Mutating a minibinder against an IS5 family transposase

The target is an IS5 family transposase from Enterobacteriaceae, possibly a single domain of it: TRGEIAHLVIDSTGLKVFGEGEWKVRKHGKERRRIWRKLHLAVDSNTHEVVCADLSLNNVTDSEAFPGLIRQTHRKIRAAAADGAYDTRLCHDELSRKKISALIPPRKGAGYWPGEYADRNRAVANQRLSGSNARWK

The starting binder is: QDYKKSFKKAKKFLNFVKDLIDEMGIDDDDKIDEILKAFLEVLKKATIDNYDELKKKLKRIFKEFKNQ

Predicted complex (target, then binder):
């Protein structure tokens, strides 16, 4: 069986594909409509294994896709890292439920959240003292 | 952390899939969705070292979809 994942890294990237959509692409004189998709990835930063992968329409936010993405694996995860697009109650709640340490920088201008978000609120306080996300852990 | 290399390879693989769809002239949304679904399953087997094998497997899958 596969072992525990020490550090999982989550991010997304855009994909333009042919199909129904708002975009037109001219190539060799053809006009084609494209619909943006997002590829959501979760990668083990130590082994470089792609652990989770999902696709969504572009109007699905990174945080909205996160619970379904992380639930693709049943492996134990010690910590999960992601950029500020994932600094939402939804993502933090999912990580807390799975007992995964959240390494997510608060968004610029983030406020404190009432409730059981002490670690996240500590990150907000540290961000305000430093004036940036550059040194957070 | 070395995770950016893994994401870079995954992005290159995604671009390969996109280019293959474009090159083969596949514009049927249902076929594109099936190909992307197969791509996701292949991608979840990826490590830093096996992307060439995965590209070969995916080309075989595309060939099967095209012949339907």
């Amino acid at each position: 069986t596969r072992g525990e994942i020490a550090h999982l890294v989550i991010d997304s990237t855009g994909l333009k594909v042919f199909g129904e959509g708002e975009w037109k692409v001219r190539k060799h004189g053809k006009e084609r409509r494209r619909i943006w998709r997002k590829l959501h990835l979760a990668v083990d930063s130590n082994t470089h294994e792609v652990v989770c992968a999902d696709l969504s329409l572009n109007n699905v936010t990174d945080s909205e896709a996160f619970p379904g993405l992380i639930r693709q694996t049943h492996r134990k995860i010690r910590a999960a890292a992601a950029d500020g697009a994932y600094d939402t109650r939804l993502c933090h709640d999912e990580l807390s439920r799975k007992k995964i340490s959240a390494l997510i920088p608060p968004r610029k201008g983030a406020g404190y959240w009432p409730g059981e978000y002490a670690d996240r609120n500590r990150a907000v306080a540290n961000q305000r003292l430093s004036g940036s996300n550059a040194r957070w852990k | 952390q070395d995770y950016k290399k893994s994401f870079k390879k995954a992005k290159k693989f995604l671009n390969f899939v996109k280019d293959l769809i474009d090159e083969m002239g596949i514009d049927d949304d249902d076929k594109i969705d099936e190909i992307l679904k197969a791509f996701l399953e292949v991608l979840k087997k990826a490590t830093i070292d096996n992307y060439d094998e995965l590209k070969k497997k995916l080309k075989r899958i595309f060939k099967e979809f095209k012949n339907q």

All structures here are computed, as is every verdict on whether a mutation raises, lowers or preserves binding; nothing is measured.

What does D29->E do to the starting binder, where D29 in helix 2 only grazes the target's F18? Predicted binding is improved, and this design becomes the current lead. E29 lies against the target's I35 and forms a salt bridge with its R37. The extra methylene probably lets the same negative charge reach a partner.

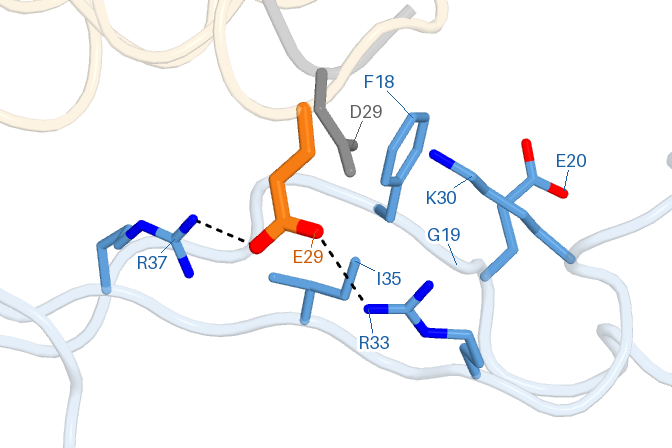
D29->E, with the old side chain in gray, the new one in orange and target residues, including F18, I35 and R37, in blue. Each close-up shows one of several predicted models, with close polar atoms joined by dashes; only those that persist from model to model count as bonds in the text.

N15 in helix 1 makes only faint contact with the target's L15. How does N15->Y fare? It scores above the current lead and replaces it. Y15 hydrogen-bonds to the backbone of the target's K16, and the binder settles differently, with E29 leaving the target's I35 and R37 for V25. The gain may come from the longer side chain's reach, the new placement, or both.

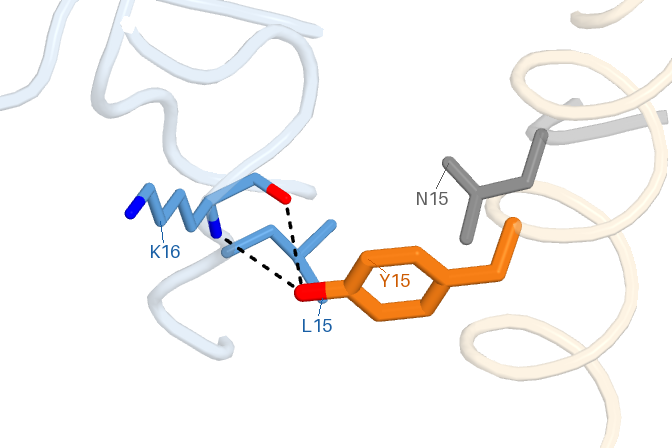
N15->Y beside the target's L15 and K16.

What follows from S6->V, at a helix 1 position resting on the target's V43? Predicted binding is unchanged, and the current lead stays. V6 touches the target's V43 and H48, while the binder's L14 loses the target's L55. The site seems to accept a small side chain, polar or not.

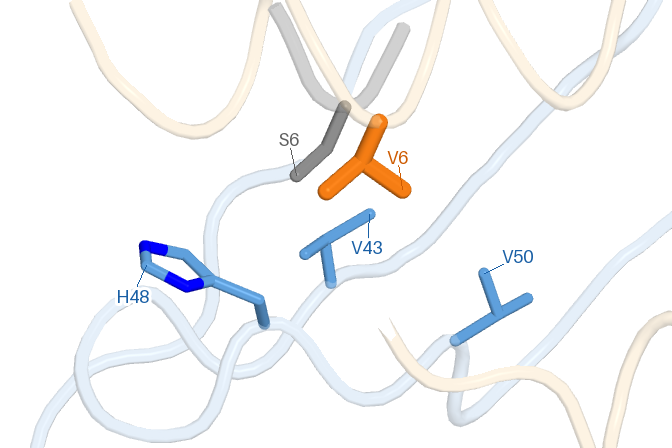
S6->V with the target's V43, H48 and V50.

L14 in helix 1 contacts the target's L15 and L55, and A46, in the loop after helix 2, nestles against the target's V50 with a backbone-to-backbone hydrogen bond. What happens with L14->Q and A46->I together? The pair is predicted to weaken binding greatly and is dropped. The binder moves, Q14 keeps only the target's L15, and I46 finds no stable contact. A polar amide among leucines or a branched side chain at a close backbone approach could each be responsible.

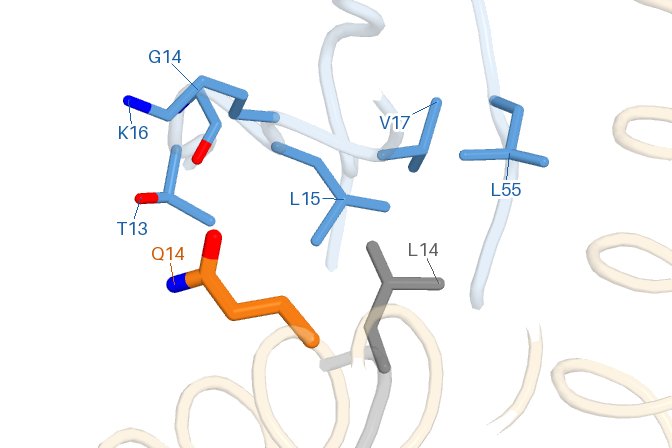
L14->Q among the target's L15, V17 and L55.

D27, in the loop between helices 1 and 2, brushes the target's K24 and V25. What is the effect of D27->Y? It is predicted to be neutral and is not kept. The ring lies along the target's K24, but this contact, probably at an exposed edge, seems to add little.

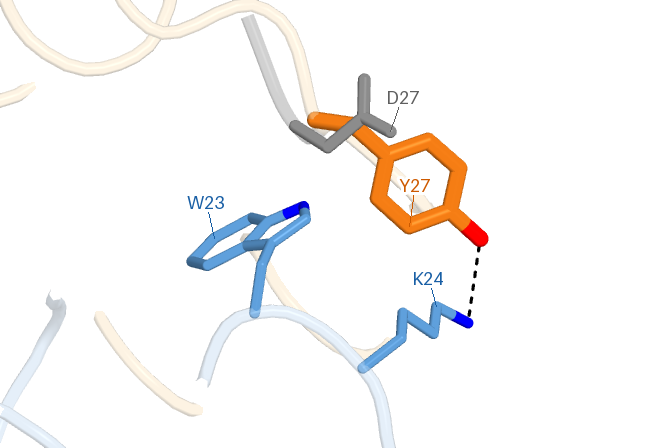
D27->Y near the target's W23 and K24.

How does L40->Y compare, given that L40 in helix 2 sits on the target's strand residues A53, D54 and L55? It scores far below the current lead. Y40 retains the target's A53 and D54 but loses L55, and the binder's K44 comes away from the target's C52. A long, rigid phenol probably fits this strand surface less well than leucine.

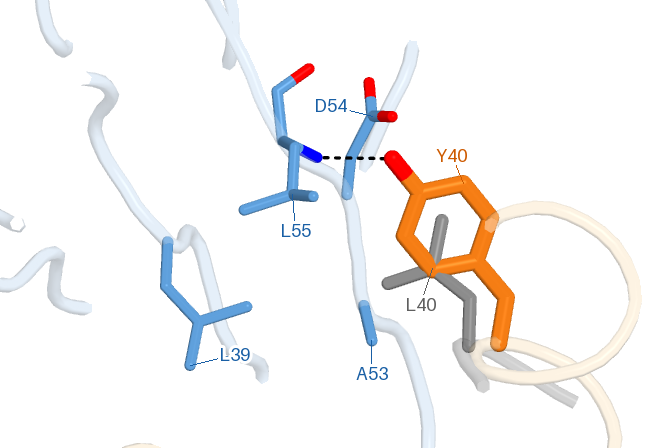
L40->Y over the target's A53, D54 and L55.

D2 in helix 1 touches and hydrogen-bonds to the target's H48, while D27 skims the target's K24 and V25. What do D2->G and D27->E do together? They are predicted to strengthen binding, and both enter the current lead. G2 hardly meets the target's H48, whereas E27 forms a salt bridge with its R26. That charge pair is a plausible source of the gain, though neither mutation is tested alone.

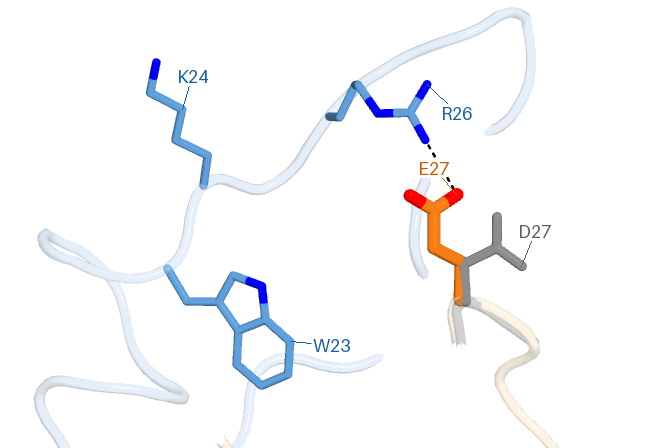
D27->E with the target's W23, K24 and R26.

What about A46->M with T47->N, where A46 holds the target's V50 and the binder's neighboring T47 lightly touches the target's H48 and E49? The design is far inferior by the score and is set aside. The prediction cannot place this binder reliably, so no new contacts can be read from it and neither mutation can be singled out.

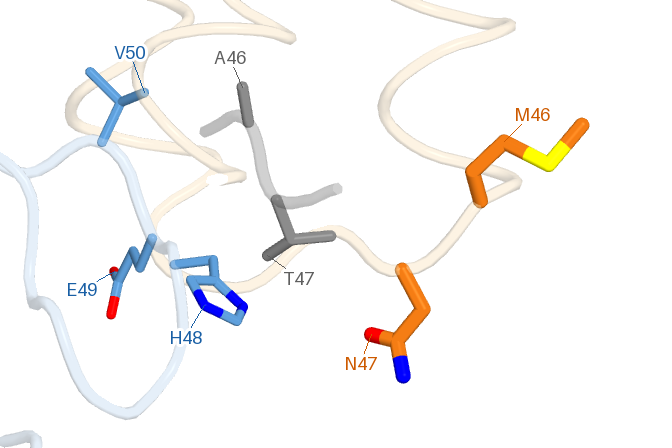
A46->M and T47->N laid onto the earlier design's pose, near the target's H48, E49 and V50.

L36 in helix 2 lies against the target's F18, W36 and L55. How does L36->Y turn out? Predicted binding is reduced, so the current lead stands. Y36 contacts the target's V17 and L55 but gives up F18 and W36, and the binder's E29 loses the target's R34. With these neighbors, the tyrosine apparently fails to replace the aromatic contacts that leucine had.

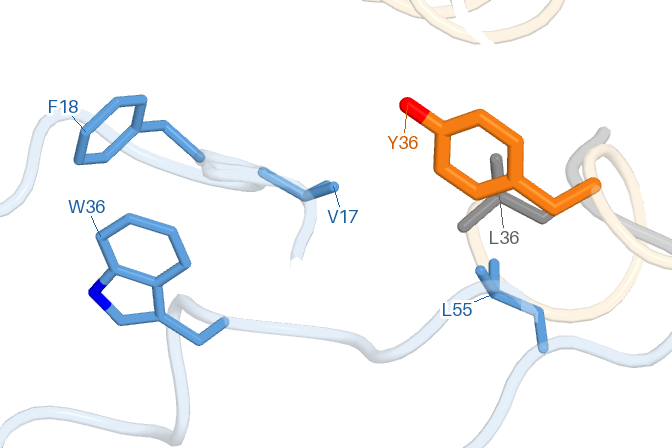
L36->Y among the target's V17, F18, W36 and L55.

What does T47->N do alone, at a loop position that scarcely contacts the target's H48 and E49? It is predicted to be strongly deleterious and is discarded. N47 merely grazes the target's own T47, yet the binder is displaced, its S6 and A10 losing the target's V43 and L41. The threonine's faint contacts do not explain this; it may help shape the loop that positions A46. This mutation could also account for the poor score of its pairing with A46->M.

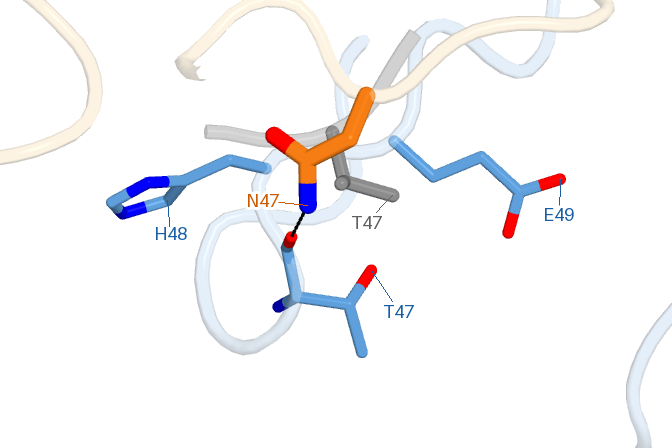
The binder's T47->N beside the target's T47, H48 and E49.

A10 in helix 1 touches the target's L41, and E29 now rests against the target's R34. What comes of A10->V with E29->F? This design scores below the current lead and is not carried forward. V10 reaches the target's L39 as well as L41, F29 turns to its V17, and in the altered placement the binder's F7 loses the target's V43. Added bulk under helix 1 or the loss of an acid near target arginines might outweigh the new hydrophobic contacts.

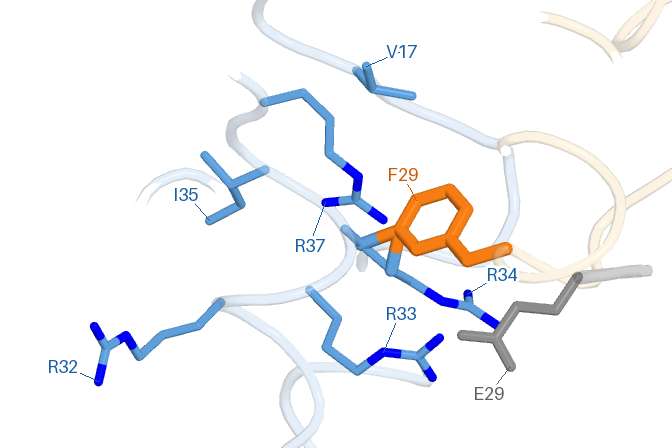
E29->F with the target's V17, R32, R33, R34, I35 and R37.

G2 is only just in contact with the target's H48, while Y15 touches the target's V17 and hydrogen-bonds to its K16 backbone. What is the result of G2->L plus Y15->I? Predicted binding is about the same, and neither is adopted. L2 leans on the target's H48, and I15 has no lasting partner. Either the changes offset each other or the tyrosine's contacts matter little by now.

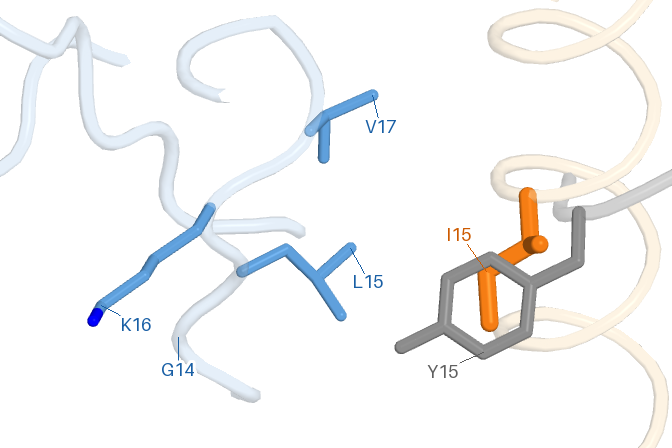
Y15->I near the target's G14, L15, K16 and V17.

How does Y15->M, at that same site by the target's K16 and V17, fare with D33->V, which replaces a helix 2 residue salt-bridged to the target's R34? The pair is predicted to weaken binding, leaving the current lead in place. The binder repositions, with M15 on the target's L15 and K16 and V33 hardly reaching its R37 and L55. Since the previous design tolerates losing both the tyrosine and this salt bridge, those losses alone do not explain the result.

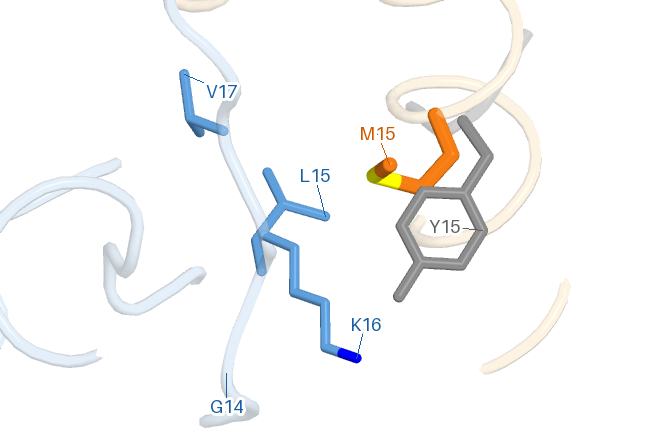
Y15->M alongside the target's G14, L15, K16 and V17.

L40 covers the target's A53 and D54, and A46 pairs with its V50. What happens with L40->H and A46->Y? Predicted binding is greatly reduced, and both are rejected. H40 keeps the leucine's partners and hydrogen-bonds to the target's A53 backbone, but Y46 loses the backbone bond to the target's V50 and the binder shifts. The cost cannot be divided, though it fits the earlier poor scores with a ring at 40 or more bulk at 46.

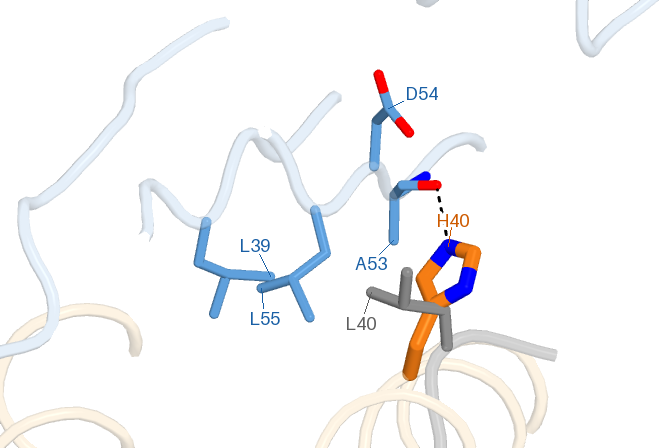
L40->H over the target's A53, D54 and L55.

K11 in helix 1 hydrogen-bonds to the target's T13 and the backbone of its G14. What does K11->N do? It scores level with the current lead, which is retained. N11 still bonds to the target's T13 and also lies against it, suggesting that a hydrogen-bonding group serves here without a positive charge.

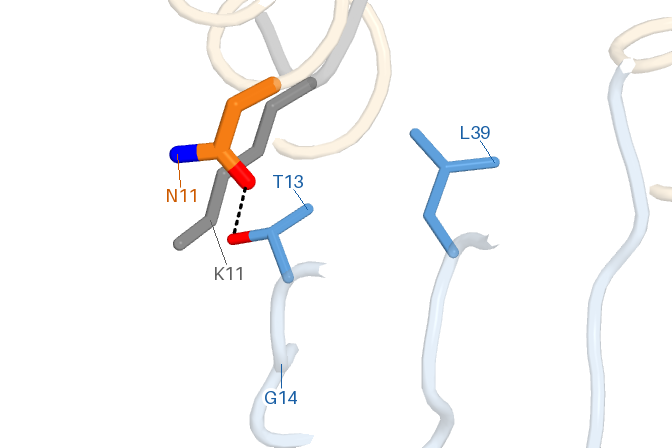
K11->N with the target's T13, G14 and L39.

What is the effect of A10->I with L36->F, where A10 meets the target's L41 and L36 meets its F18, W36 and L55? The combination is predicted to be highly deleterious and is dropped. I10 adds the target's V50, and F36 trades the target's F18 and W36 for L15 and V17. The binder's S6 loses the target's V43 and H48, so the larger side chains may be prying helix 1 away, though neither is isolated.

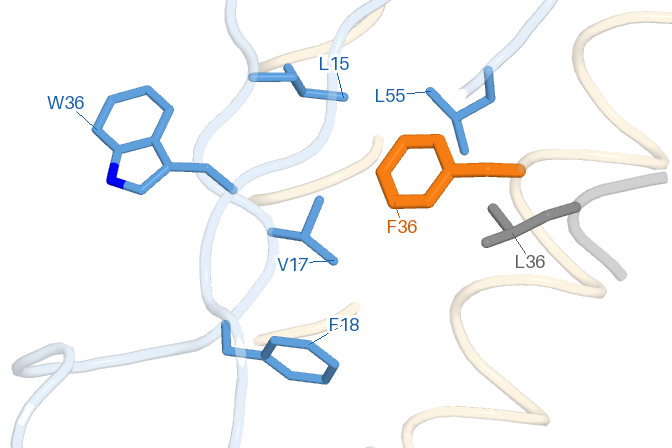
L36->F among the target's L15, V17, F18, W36 and L55.

K18 in helix 1 lies along the target's V17, F18 and W23, and L36 touches the target's F18, W36 and L55. How do K18->Q and L36->Y fare together? The design is superior by the score and becomes the current lead. Q18 and Y36 each contact the target's V17 and F18 and hydrogen-bond to the F18 backbone, while the binder's I21 and D22 also close around that residue. L36->Y alone scores below the same parent, so Q18 makes the difference, perhaps by helping the target's loop settle where the tyrosine can bond to it. Whether Q18 would help alone is untested.

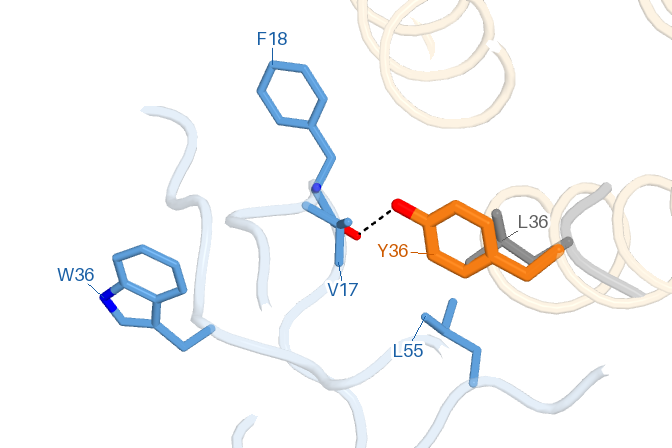
L36->Y with the target's V17, F18, W36 and L55.

S6 touches the target's V43 and bonds to its H48 backbone, while K44 in helix 2 lies on the target's C52 and hydrogen-bonds to its Q72. What follows from S6->T and K44->D? Predicted binding is sharply reduced, so the current lead holds. T6 preserves the serine's contacts, but D44 only skims the target's V50, V51 and C52. The short, oppositely charged aspartate is the likelier cause, especially as valine is tolerated at 6, although the mutations are not separated.

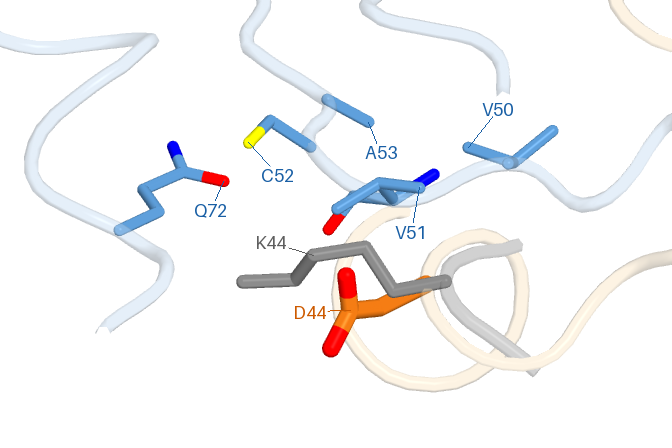
K44->D near the target's V50, V51, C52, A53 and Q72.

A10 sits on the target's L41, and E29 now touches the target's G19, E20 and K24, with a hydrogen bond to the E20 backbone. What do A10->L and E29->V do? The design scores far below the current lead and is not kept. L10 stays on the target's L41, the binder's S6 and L14 lose the target's V43 and V17, and V29 has no consistent contact. Crowding under helix 1 and removal of the polar contact at 29 are both plausible causes.

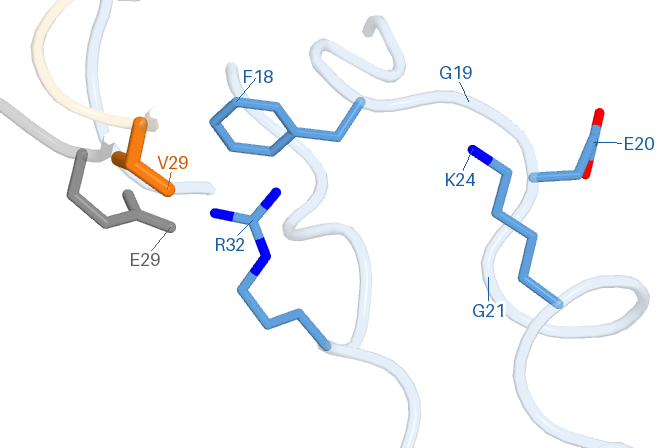
E29->V beside the target's G19, E20, K24 and R32.

The best design overall carries D2->G, N15->Y, K18->Q, D27->E, D29->E and L36->Y. It scores far above the starting binder, and its interface is predicted with confidence. Its sequence is: QGYKKSFKKAKKFLYFVQDLIDEMGIEDEDKIDEIYKAFLEVLKKATIDNYDELKKKLKRIFKEFKNQ

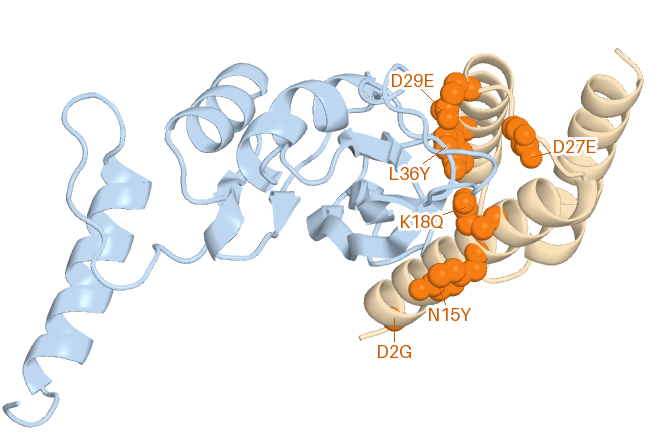
The whole final complex, with the target in pale blue, the binder in pale orange and the side chains that differ from the start as orange spheres.

The predictions favor a binder that covers the target's hydrophobic strands with closely fitting side chains and hydrogen-bonds to the exposed backbone around them. In helix 1, F7, A10 and L14 cover the target's L41, V43, L15 and V17, with a small residue at 6 and a hydrogen-bonding one at 11. In helix 2, aliphatic L40 and L43 lie across the target's V50 and A53 to L55, and the long K44 reaches its C52 and Q72. The following loop is best left with A46, bonded to the target's V50 backbone, and T47 beside it.

Around the target's F18, the predictions favor Q18 and Y36 together, both bonding to its backbone, with I21 and I32 against the residue. Acidic side chains suit the lysine- and arginine-rich stretch beyond: E29 contacts the target's G19, E20 and K24, while D22 and D30 pair with its R32 and K24. Binder positions 2, 15 and 27 appear more forgiving.

The predictions disfavor tyrosine at 40, asparagine at 47, and tyrosine at 36 while 18 remains lysine. Larger residues at 10 or 46, glutamine at 14, hydrophobic residues at 29 and aspartate at 44 also appear only in lower-scoring designs, but always alongside another mutation, so those warnings are less certain.